Designing a minibinder for 6-carboxy-5,6,7,8-tetrahydropterin synthase from Segatella

Target sequence: MYYIEKSLEVSASHHLNLSYESKCSNVHGHNWHIKVYCKSKTLNKDGMVEDFGAIKQRIHGVLDHADLNEVLPFNPTAENIARWITEQIPTCYKATVQESDNNIATYEED

Starting binder: NAAQLAEFKQIYYDYYLNTLEELGDEAEVEREARARAERMRRTGSPEPYYEAVRRRFRLALAEYRRRRQ

Computed backbone of the complex, before any changes:
């Protein structure tokens, strides 16, 4: 099994639709720290699990300098963003999304 | 949007065709494709995306079989 990890930093705004009153319901921004974890038993024709530049283009290219509520079709919690990342890359089995120094969400496929 | 979905479809087709050609184990690649599509469906991904995963596997499998004949 081959494994790779790609770290990305994204500057983006969001707001959350919550069942209760919160400042998170107002539009606000973060510097998001993302880790993308991919694996494969096979390499592509260029000898890679996944092209690191393609990971950046598919994730950073969509999210960076964006309003996440505009570009994503769901309530953009760190958890939902992590899951969405794993879907964009066929070899991806795990993603971490850090919205602040203390707040990190992880999605990992079974 | 339509452009994002088209790129997603191409990414998954190319991945499944390459994986079939490299592994040669149709049942294993089918299990992986079905598991990913079902996980996407279960966790609320839009139908066009999880159906694309299923369909692109089937198209890749058909092309893989054609190349071997």
């Amino acid at each position: 099994m081959y494994y790779i990890e790609k770290s990305l930093e994204v500057s983006a705004s969001h707001h959350l639709n919550l069942s209760y009153e919160s400042k998170c319901s107002n539009v606000h921004g973060h510097n998001w720290h993302i880790k993308v974890y991919c694996k494969s038993k096979t390499l592509n024709k260029d000898g890679m699990v996944e092209d690191f530049g393609a990971i950046k283009q598919r994730i950073h290219g969509v999210l960076d300098h964006a309003d996440l509520n505009e570009v994503l079709p769901f309530n953009p919690t760190a958890e939902n963003i992590a899951r969405w990342i794993t879907e964009q890359i066929p070899t991806c089995y795990k993603a971490t999304v850090q919205e602040s120094d203390n707040n990190i969400a992880t999605y990992e496929e079974d | 949007n339509a452009a994002q979905l088209a790129e997603f479809k191409q990414i998954y087709y190319d991945y499944y065709l390459n994986t079939l050609e490299e592994l040669g184990d149709e049942a294993e690649v089918e299990r992986e494709a079905r598991a990913r599509a079902e996980r996407m469906r279960r966790t609320g991904s839009p139908e066009p995306y999880y159906e694309a995963v299923r369909r692109r596997f089937r198209l890749a499998l058909a092309e893989y079989r054609r190349r071997r004949q």

All structures and binding outcomes here are computed predictions, and none has been measured.

1. Leucine goes in place of the binder's Ile11, which rests against target Arg58 and Pro90, and valine in place of Tyr15, which lies on target Pro90 and Thr91. Is this mutant worse at binding than its parent, the starting design? Prediction: Yes, far worse. No reliable binding arrangement emerges. Valine may be too short to cover the proline, though the leucine could also contribute.

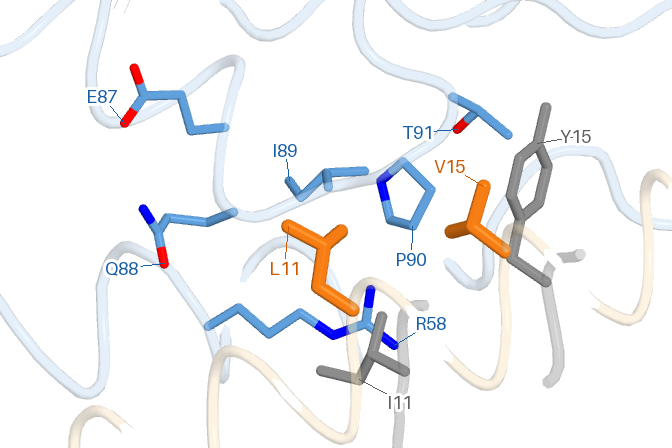
Leu11 and Val15 overlaid on the parent's pose near target Arg58, Pro90 and Thr91, with old side chains gray, new ones orange and target residues blue. Here and below, any dashes link polar atoms that lie close in one sampled model; the text goes by what most predictions agree on, which may be fewer bonds.

2. Tyrosine replaces binder Phe8, which grazes target Glu87 and Gln88, and asparagine replaces Arg42, which grazes target Asp110. Would you expect the hold to loosen? Prediction: Yes, it loosens. Tyr8 hydrogen-bonds to the Glu87 backbone and leans on Gln88, but Asn42 makes no lasting contact. Losing a positive charge near Asp110 may outweigh the new bond.

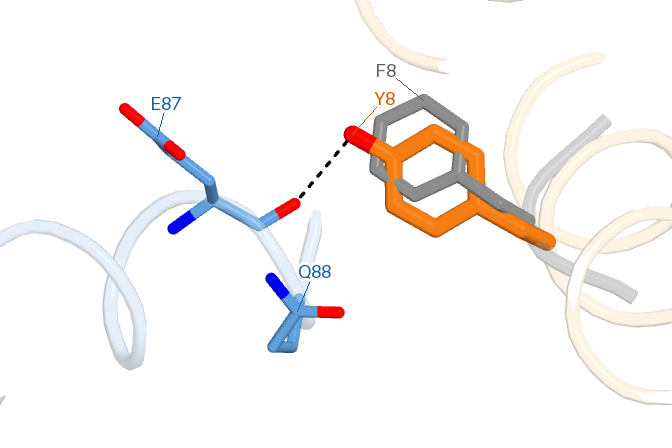
Tyrosine in place of Phe8, beside target Glu87 and Gln88.

3. Alanine replaces binder Phe8, at the edge of target Glu87 and Gln88, and aspartate replaces Glu22, which rests on target Thr42. Does this make a weaker binder? Prediction: Yes, much weaker. The mutant finds no convincing placement. Both side chains shrink, and the lost ring may matter more than its light contact suggests.

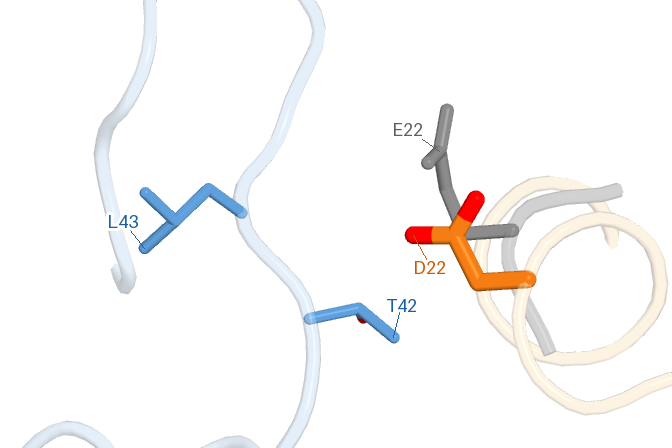
Aspartate in place of Glu22, near target Thr42 and Leu43.

4. Arginine replaces binder Ile11, which touches target Arg58 and Pro90, and glutamate replaces Thr43, which touches target Arg83. Is the mutant worse than the parent? Prediction: No, it is better, and becomes the parent. Arg11 lies against Arg58 despite their like charges and hydrogen-bonds to the side chain and backbone of target Gln88, which plausibly explains the gain. Glu43 still touches Arg83. Binder Asn18 picks up target Asn44, while binder Arg36 stops packing against Pro90.

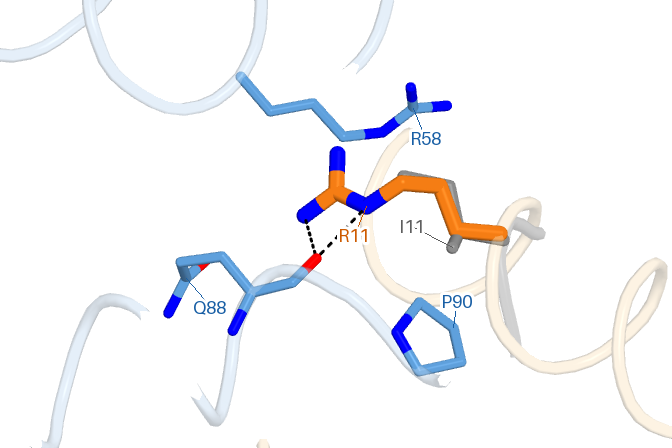
Arginine in place of Ile11, among target Arg58, Gln88 and Pro90.

5. Valine replaces binder Phe8, now resting on target Gln88, and glutamate replaces Arg11, which bonds to Gln88 beside target Arg58. Would you expect a looser hold? Prediction: Yes, far looser. No dependable complex forms in the model. Glutamate could complement Arg58, but the changes remove a ring and a hydrogen-bond donor that both meet Gln88.

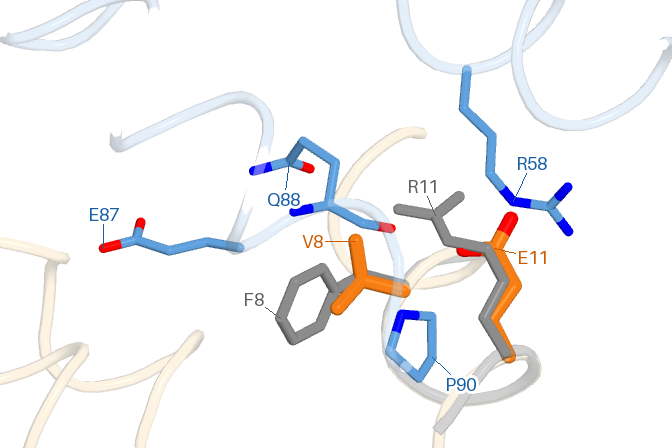
Val8 and Glu11 overlaid on the parent's pose near target Arg58 and Gln88.

6. Glutamine replaces binder Asn18, which touches target Asn44, and valine replaces Glu43, next to target Arg83. Phenylalanine replaces Arg36, which hydrogen-bonds to the backbone of target Thr86, Pro90 and Cys92 and pairs with Glu109. Is binding weaker? Prediction: Yes, much weaker. The binder has no settled position. Phe36 is the likeliest cause, since its ring supplies neither hydrogen bonds nor charge.

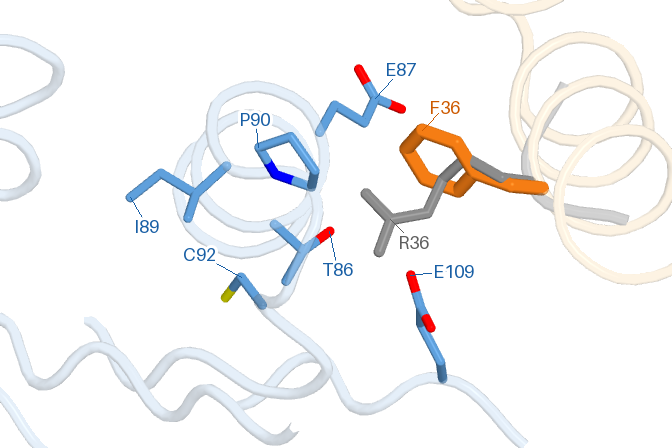
Phe36 overlaid on the parent's pose near target Thr86, Pro90, Cys92 and Glu109.

7. Arginine replaces binder Glu22, on target Thr42, and glutamine replaces Arg36, which links the target backbone and Glu109. Is this mutant worse than the parent? Prediction: Yes, far worse. Its placement is unreliable. Glutamine can donate hydrogen bonds but is shorter and neutral, so this site may need a positive charge; the charge reversal at 22 could also hurt.

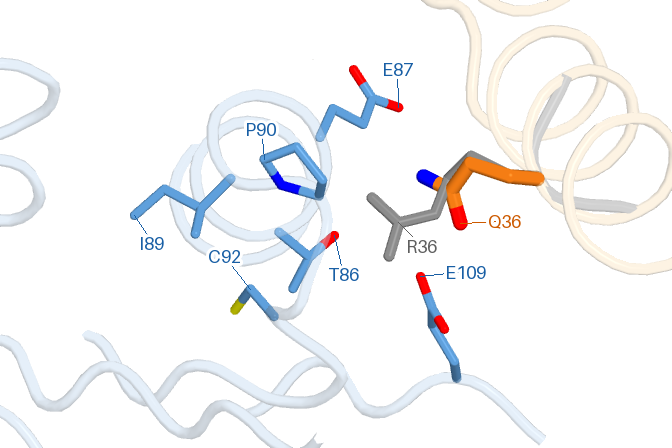
Gln36 overlaid on the parent's pose near target Thr86, Cys92 and Glu109.

8. Tyrosine replaces binder Arg11, the partner of target Gln88, and serine replaces Glu22, on target Thr42. Would you expect the hold to loosen? Prediction: No, it is about unchanged, and the parent stays. Tyr11 hydrogen-bonds to target Glu50 and spreads over Ala54, Arg58 and Pro90, while Ser22 keeps Thr42. Binder Pro46 meets target Pro73, and binder Arg36 trades its bonds to Thr86 and Cys92 for packing on Pro90. Gains and losses seem to balance.

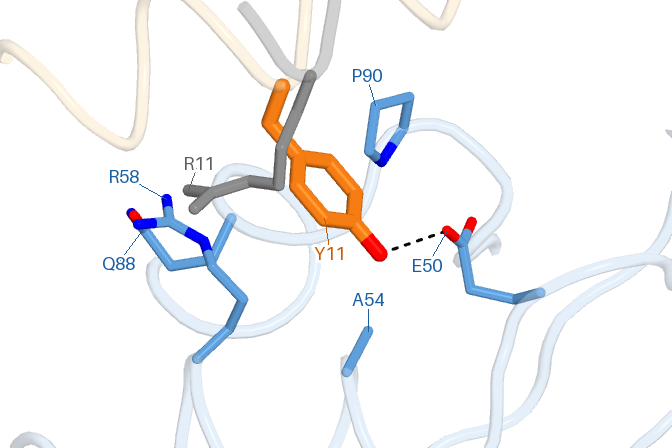
Tyrosine in place of Arg11, with target Glu50, Ala54, Arg58 and Pro90.

9. Lysine replaces binder Arg36, which engages the target backbone and Glu109. Threonine returns in place of Glu43, by target Arg83, and glutamate replaces Arg55, which has no steady contact. Is this a weaker binder? Prediction: Not weaker; stronger, in fact, and it becomes the parent. Lys36 keeps the Thr86 backbone bond and the salt bridge, and lies along Glu109. Thr43 touches Arg83, and Glu55 stays free. Lysine apparently supplies the needed charge, but no single change can be credited.

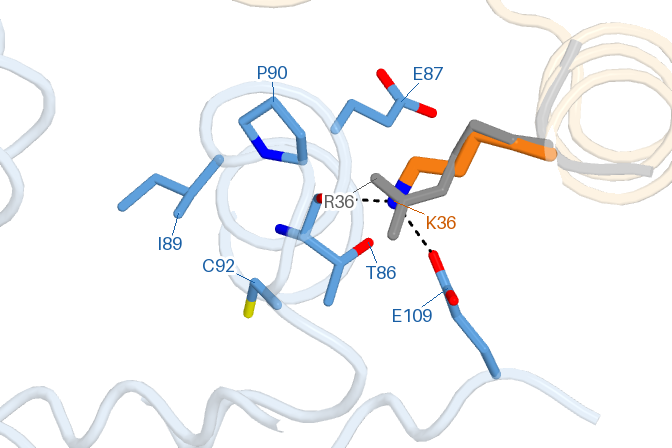
Lysine in place of Arg36, near target Thr86, Cys92 and Glu109.

10. Glutamine replaces binder Glu22, on target Thr42, and aspartate replaces Ser45, a loop residue hydrogen-bonded to target Arg83 and Glu87. Is the mutant worse at binding? Prediction: Yes, far worse. Gln22 keeps Thr42 and bonds to the backbone of target Leu43, and binder Arg11 gains target Pro90. Asp45 pairs with Arg83 but sits close to Glu87, so repulsion may spoil a site that a neutral hydroxyl suits.

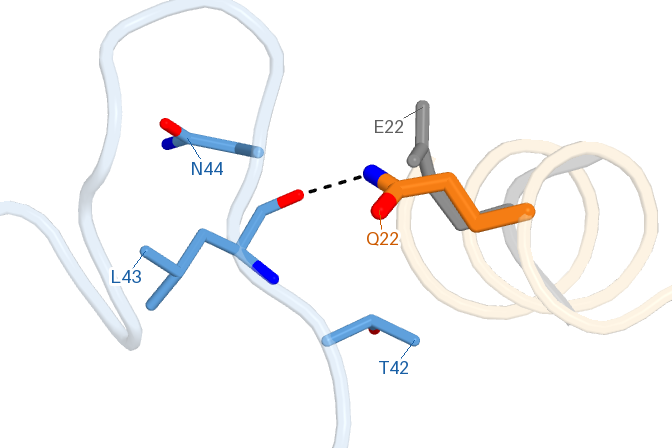
Glutamine in place of Glu22, near target Thr42, Leu43 and Asn44.

11. Alanine replaces binder Tyr12, which bonds to the target's Glu87 backbone and covers Pro90. Valine replaces Lys36, the partner of target Thr86 and Glu109, and threonine replaces Arg42, now paired with target Asp110. Would you expect a looser hold? Prediction: Yes, far looser. No credible docking remains. An aromatic contact and the salt bridges go together, so their separate costs are unknown.

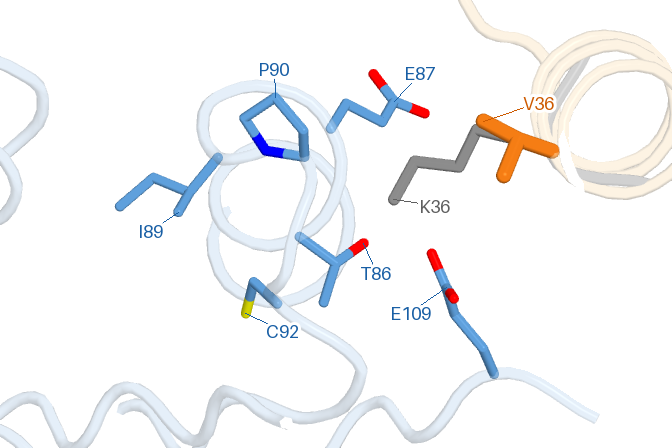
Val36 overlaid on the parent's pose near target Thr86 and Glu109.

12. Aspartate replaces binder Arg11, which bonds to target Gln88 beside Arg58, and histidine replaces Ser45, between target Arg83 and Glu87. Does binding weaken? Prediction: Yes, greatly. Asp11 pairs with Arg58 and touches target Pro90, while binder Glu7 reaches target Gln57 and Arg58. His45 bonds to Glu87. The new salt bridges apparently cannot repay the lost bonds to Gln88 and Arg83.

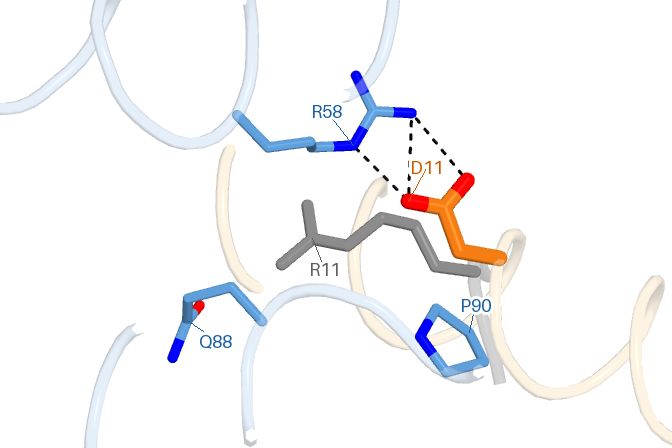
Aspartate in place of Arg11, near target Arg58, Gln88 and Pro90.

13. Phenylalanine replaces binder Tyr15, on target Pro90 and Thr91. Histidine replaces Arg39 and asparagine replaces Arg42, the partners of target Glu109 and Asp110 respectively. Is the mutant worse than the parent? Prediction: Yes, far worse. Phe15 preserves the packing, but His39 turns to target Tyr107 and Asn42 loses contact. Leaving the acidic end of the target short of partners is the probable cost.

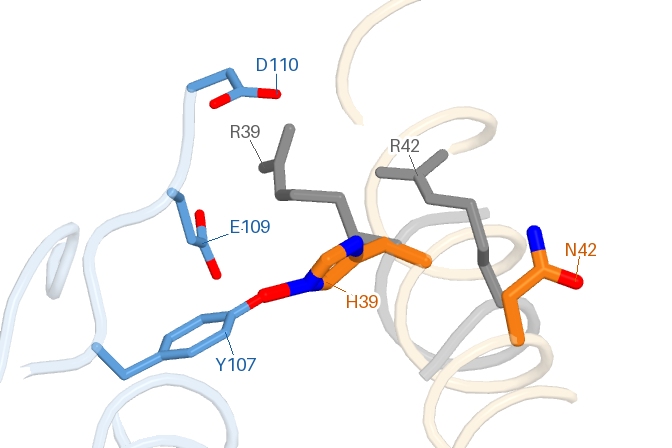
His39 and Asn42 near target Tyr107, Glu109 and Asp110.

14. Aspartate replaces binder Glu28, paired with target Lys41, and asparagine replaces Arg39, paired with target Glu109. Would you expect the hold to loosen? Prediction: Yes, sharply. Asp28 keeps its salt bridge, binder Leu23 gains Lys41, and binder Lys36 bonds to the target's Cys92 backbone. Asn39 only brushes Tyr107 and Glu109, which points to the missing arginine.

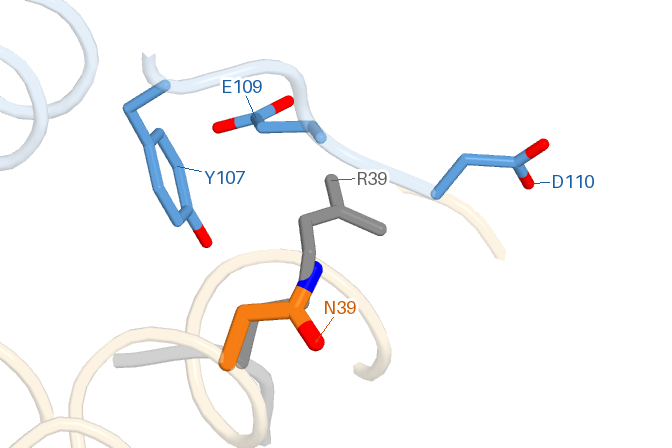
Asparagine in place of Arg39, near target Tyr107, Glu109 and Asp110.

15. Methionine replaces binder Gln4 in the first helix, and alanine replaces Arg56 in the third; neither old residue steadily touches the target. Is this a weaker binder? Prediction: Not weaker but stronger, and it becomes the parent. Neither new residue makes steady contact, although binder Phe8 settles against target Gln88. The contacts do little to explain the gain.

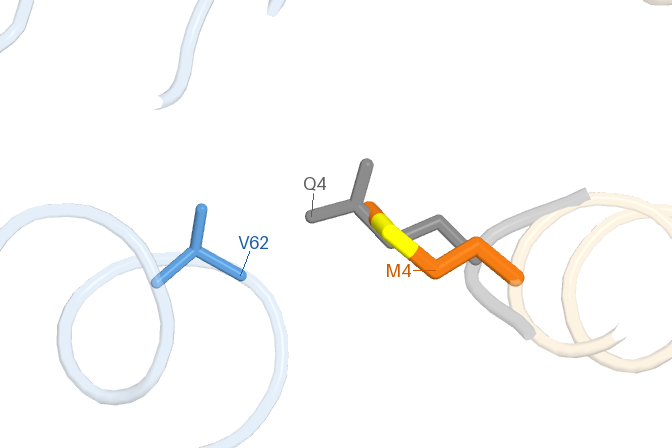
Methionine in place of Gln4, with target Val62.

16. Aspartate replaces binder Arg39, now paired with target Glu109 and Asp110, and phenylalanine replaces Arg42, also paired with Asp110. Is the mutant worse at binding? Prediction: Yes, far worse. Asp39 bonds to target Tyr107 but brings negative charge near Glu109, and Phe42 finds no partner. Attraction seems to give way to repulsion.

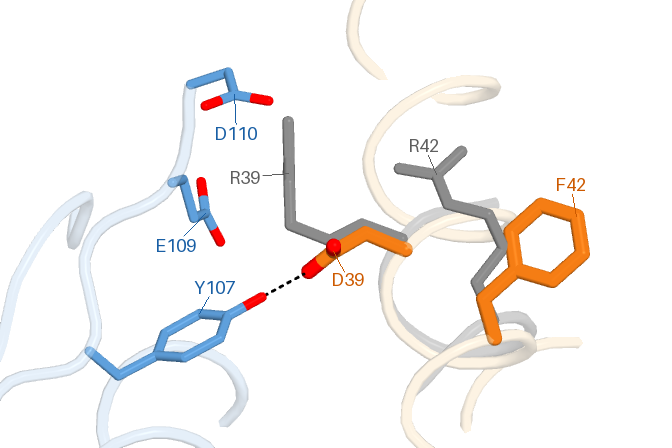
Asp39 and Phe42 near target Tyr107, Glu109 and Asp110.

17. Glutamine replaces binder Glu22, on target Thr42, and glutamate replaces Ala27, which has no steady contact. Would you expect a looser hold? Prediction: No, it is about unchanged, and the parent stays. Gln22 keeps Thr42 and bonds to the target's Leu43 backbone, while Glu27 stays free. Glutamine thus looks tolerated, implicating Asp45 in mutant 10.

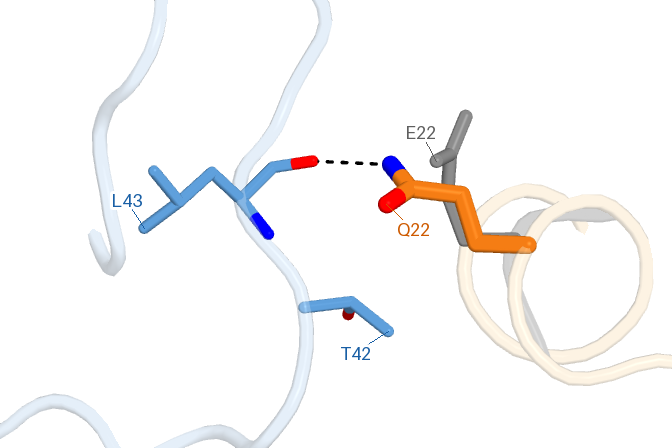
Glutamine in place of Glu22, beside target Thr42 and Leu43.

The best design is mutant 15, predicted to bind far better than the start. It carries Met4, Arg11, Lys36, Glu55 and Ala56.

Final binder: NAAMLAEFKQRYYDYYLNTLEELGDEAEVEREARAKAERMRRTGSPEPYYEAVREAFRLALAEYRRRRQ

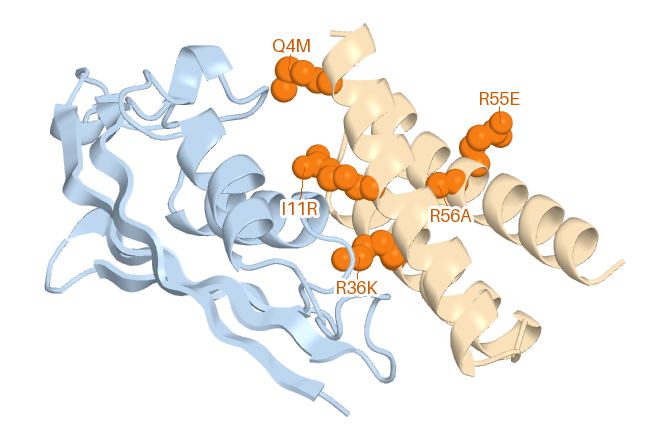
The final complex, with the target pale blue, the binder pale orange and side chains that differ from the start as orange spheres.

The predictions favor long, positive side chains along the binder's second helix: lysine or arginine at 36 for target Glu109 and the backbone around Thr86, and arginines at 39 and 42 for Glu109 and Asp110. On the first helix, they favor aromatic rings at 8, 12 and 15 over the target's Glu87 to Thr91 stretch, and arginine at 11 to bond with Gln88, with tyrosine a possible alternative. Small, neutral Ser45 suits the spot between target Arg83 and Glu87, while position 22 appears to accept serine or glutamine.

Though these changes were only tried in combination, the predictions argue against shrinking the rings, removing positive charge at 36, 39 or 42, putting an acid or a bulky residue at 45, or placing an acid at 11 simply to match target Arg58.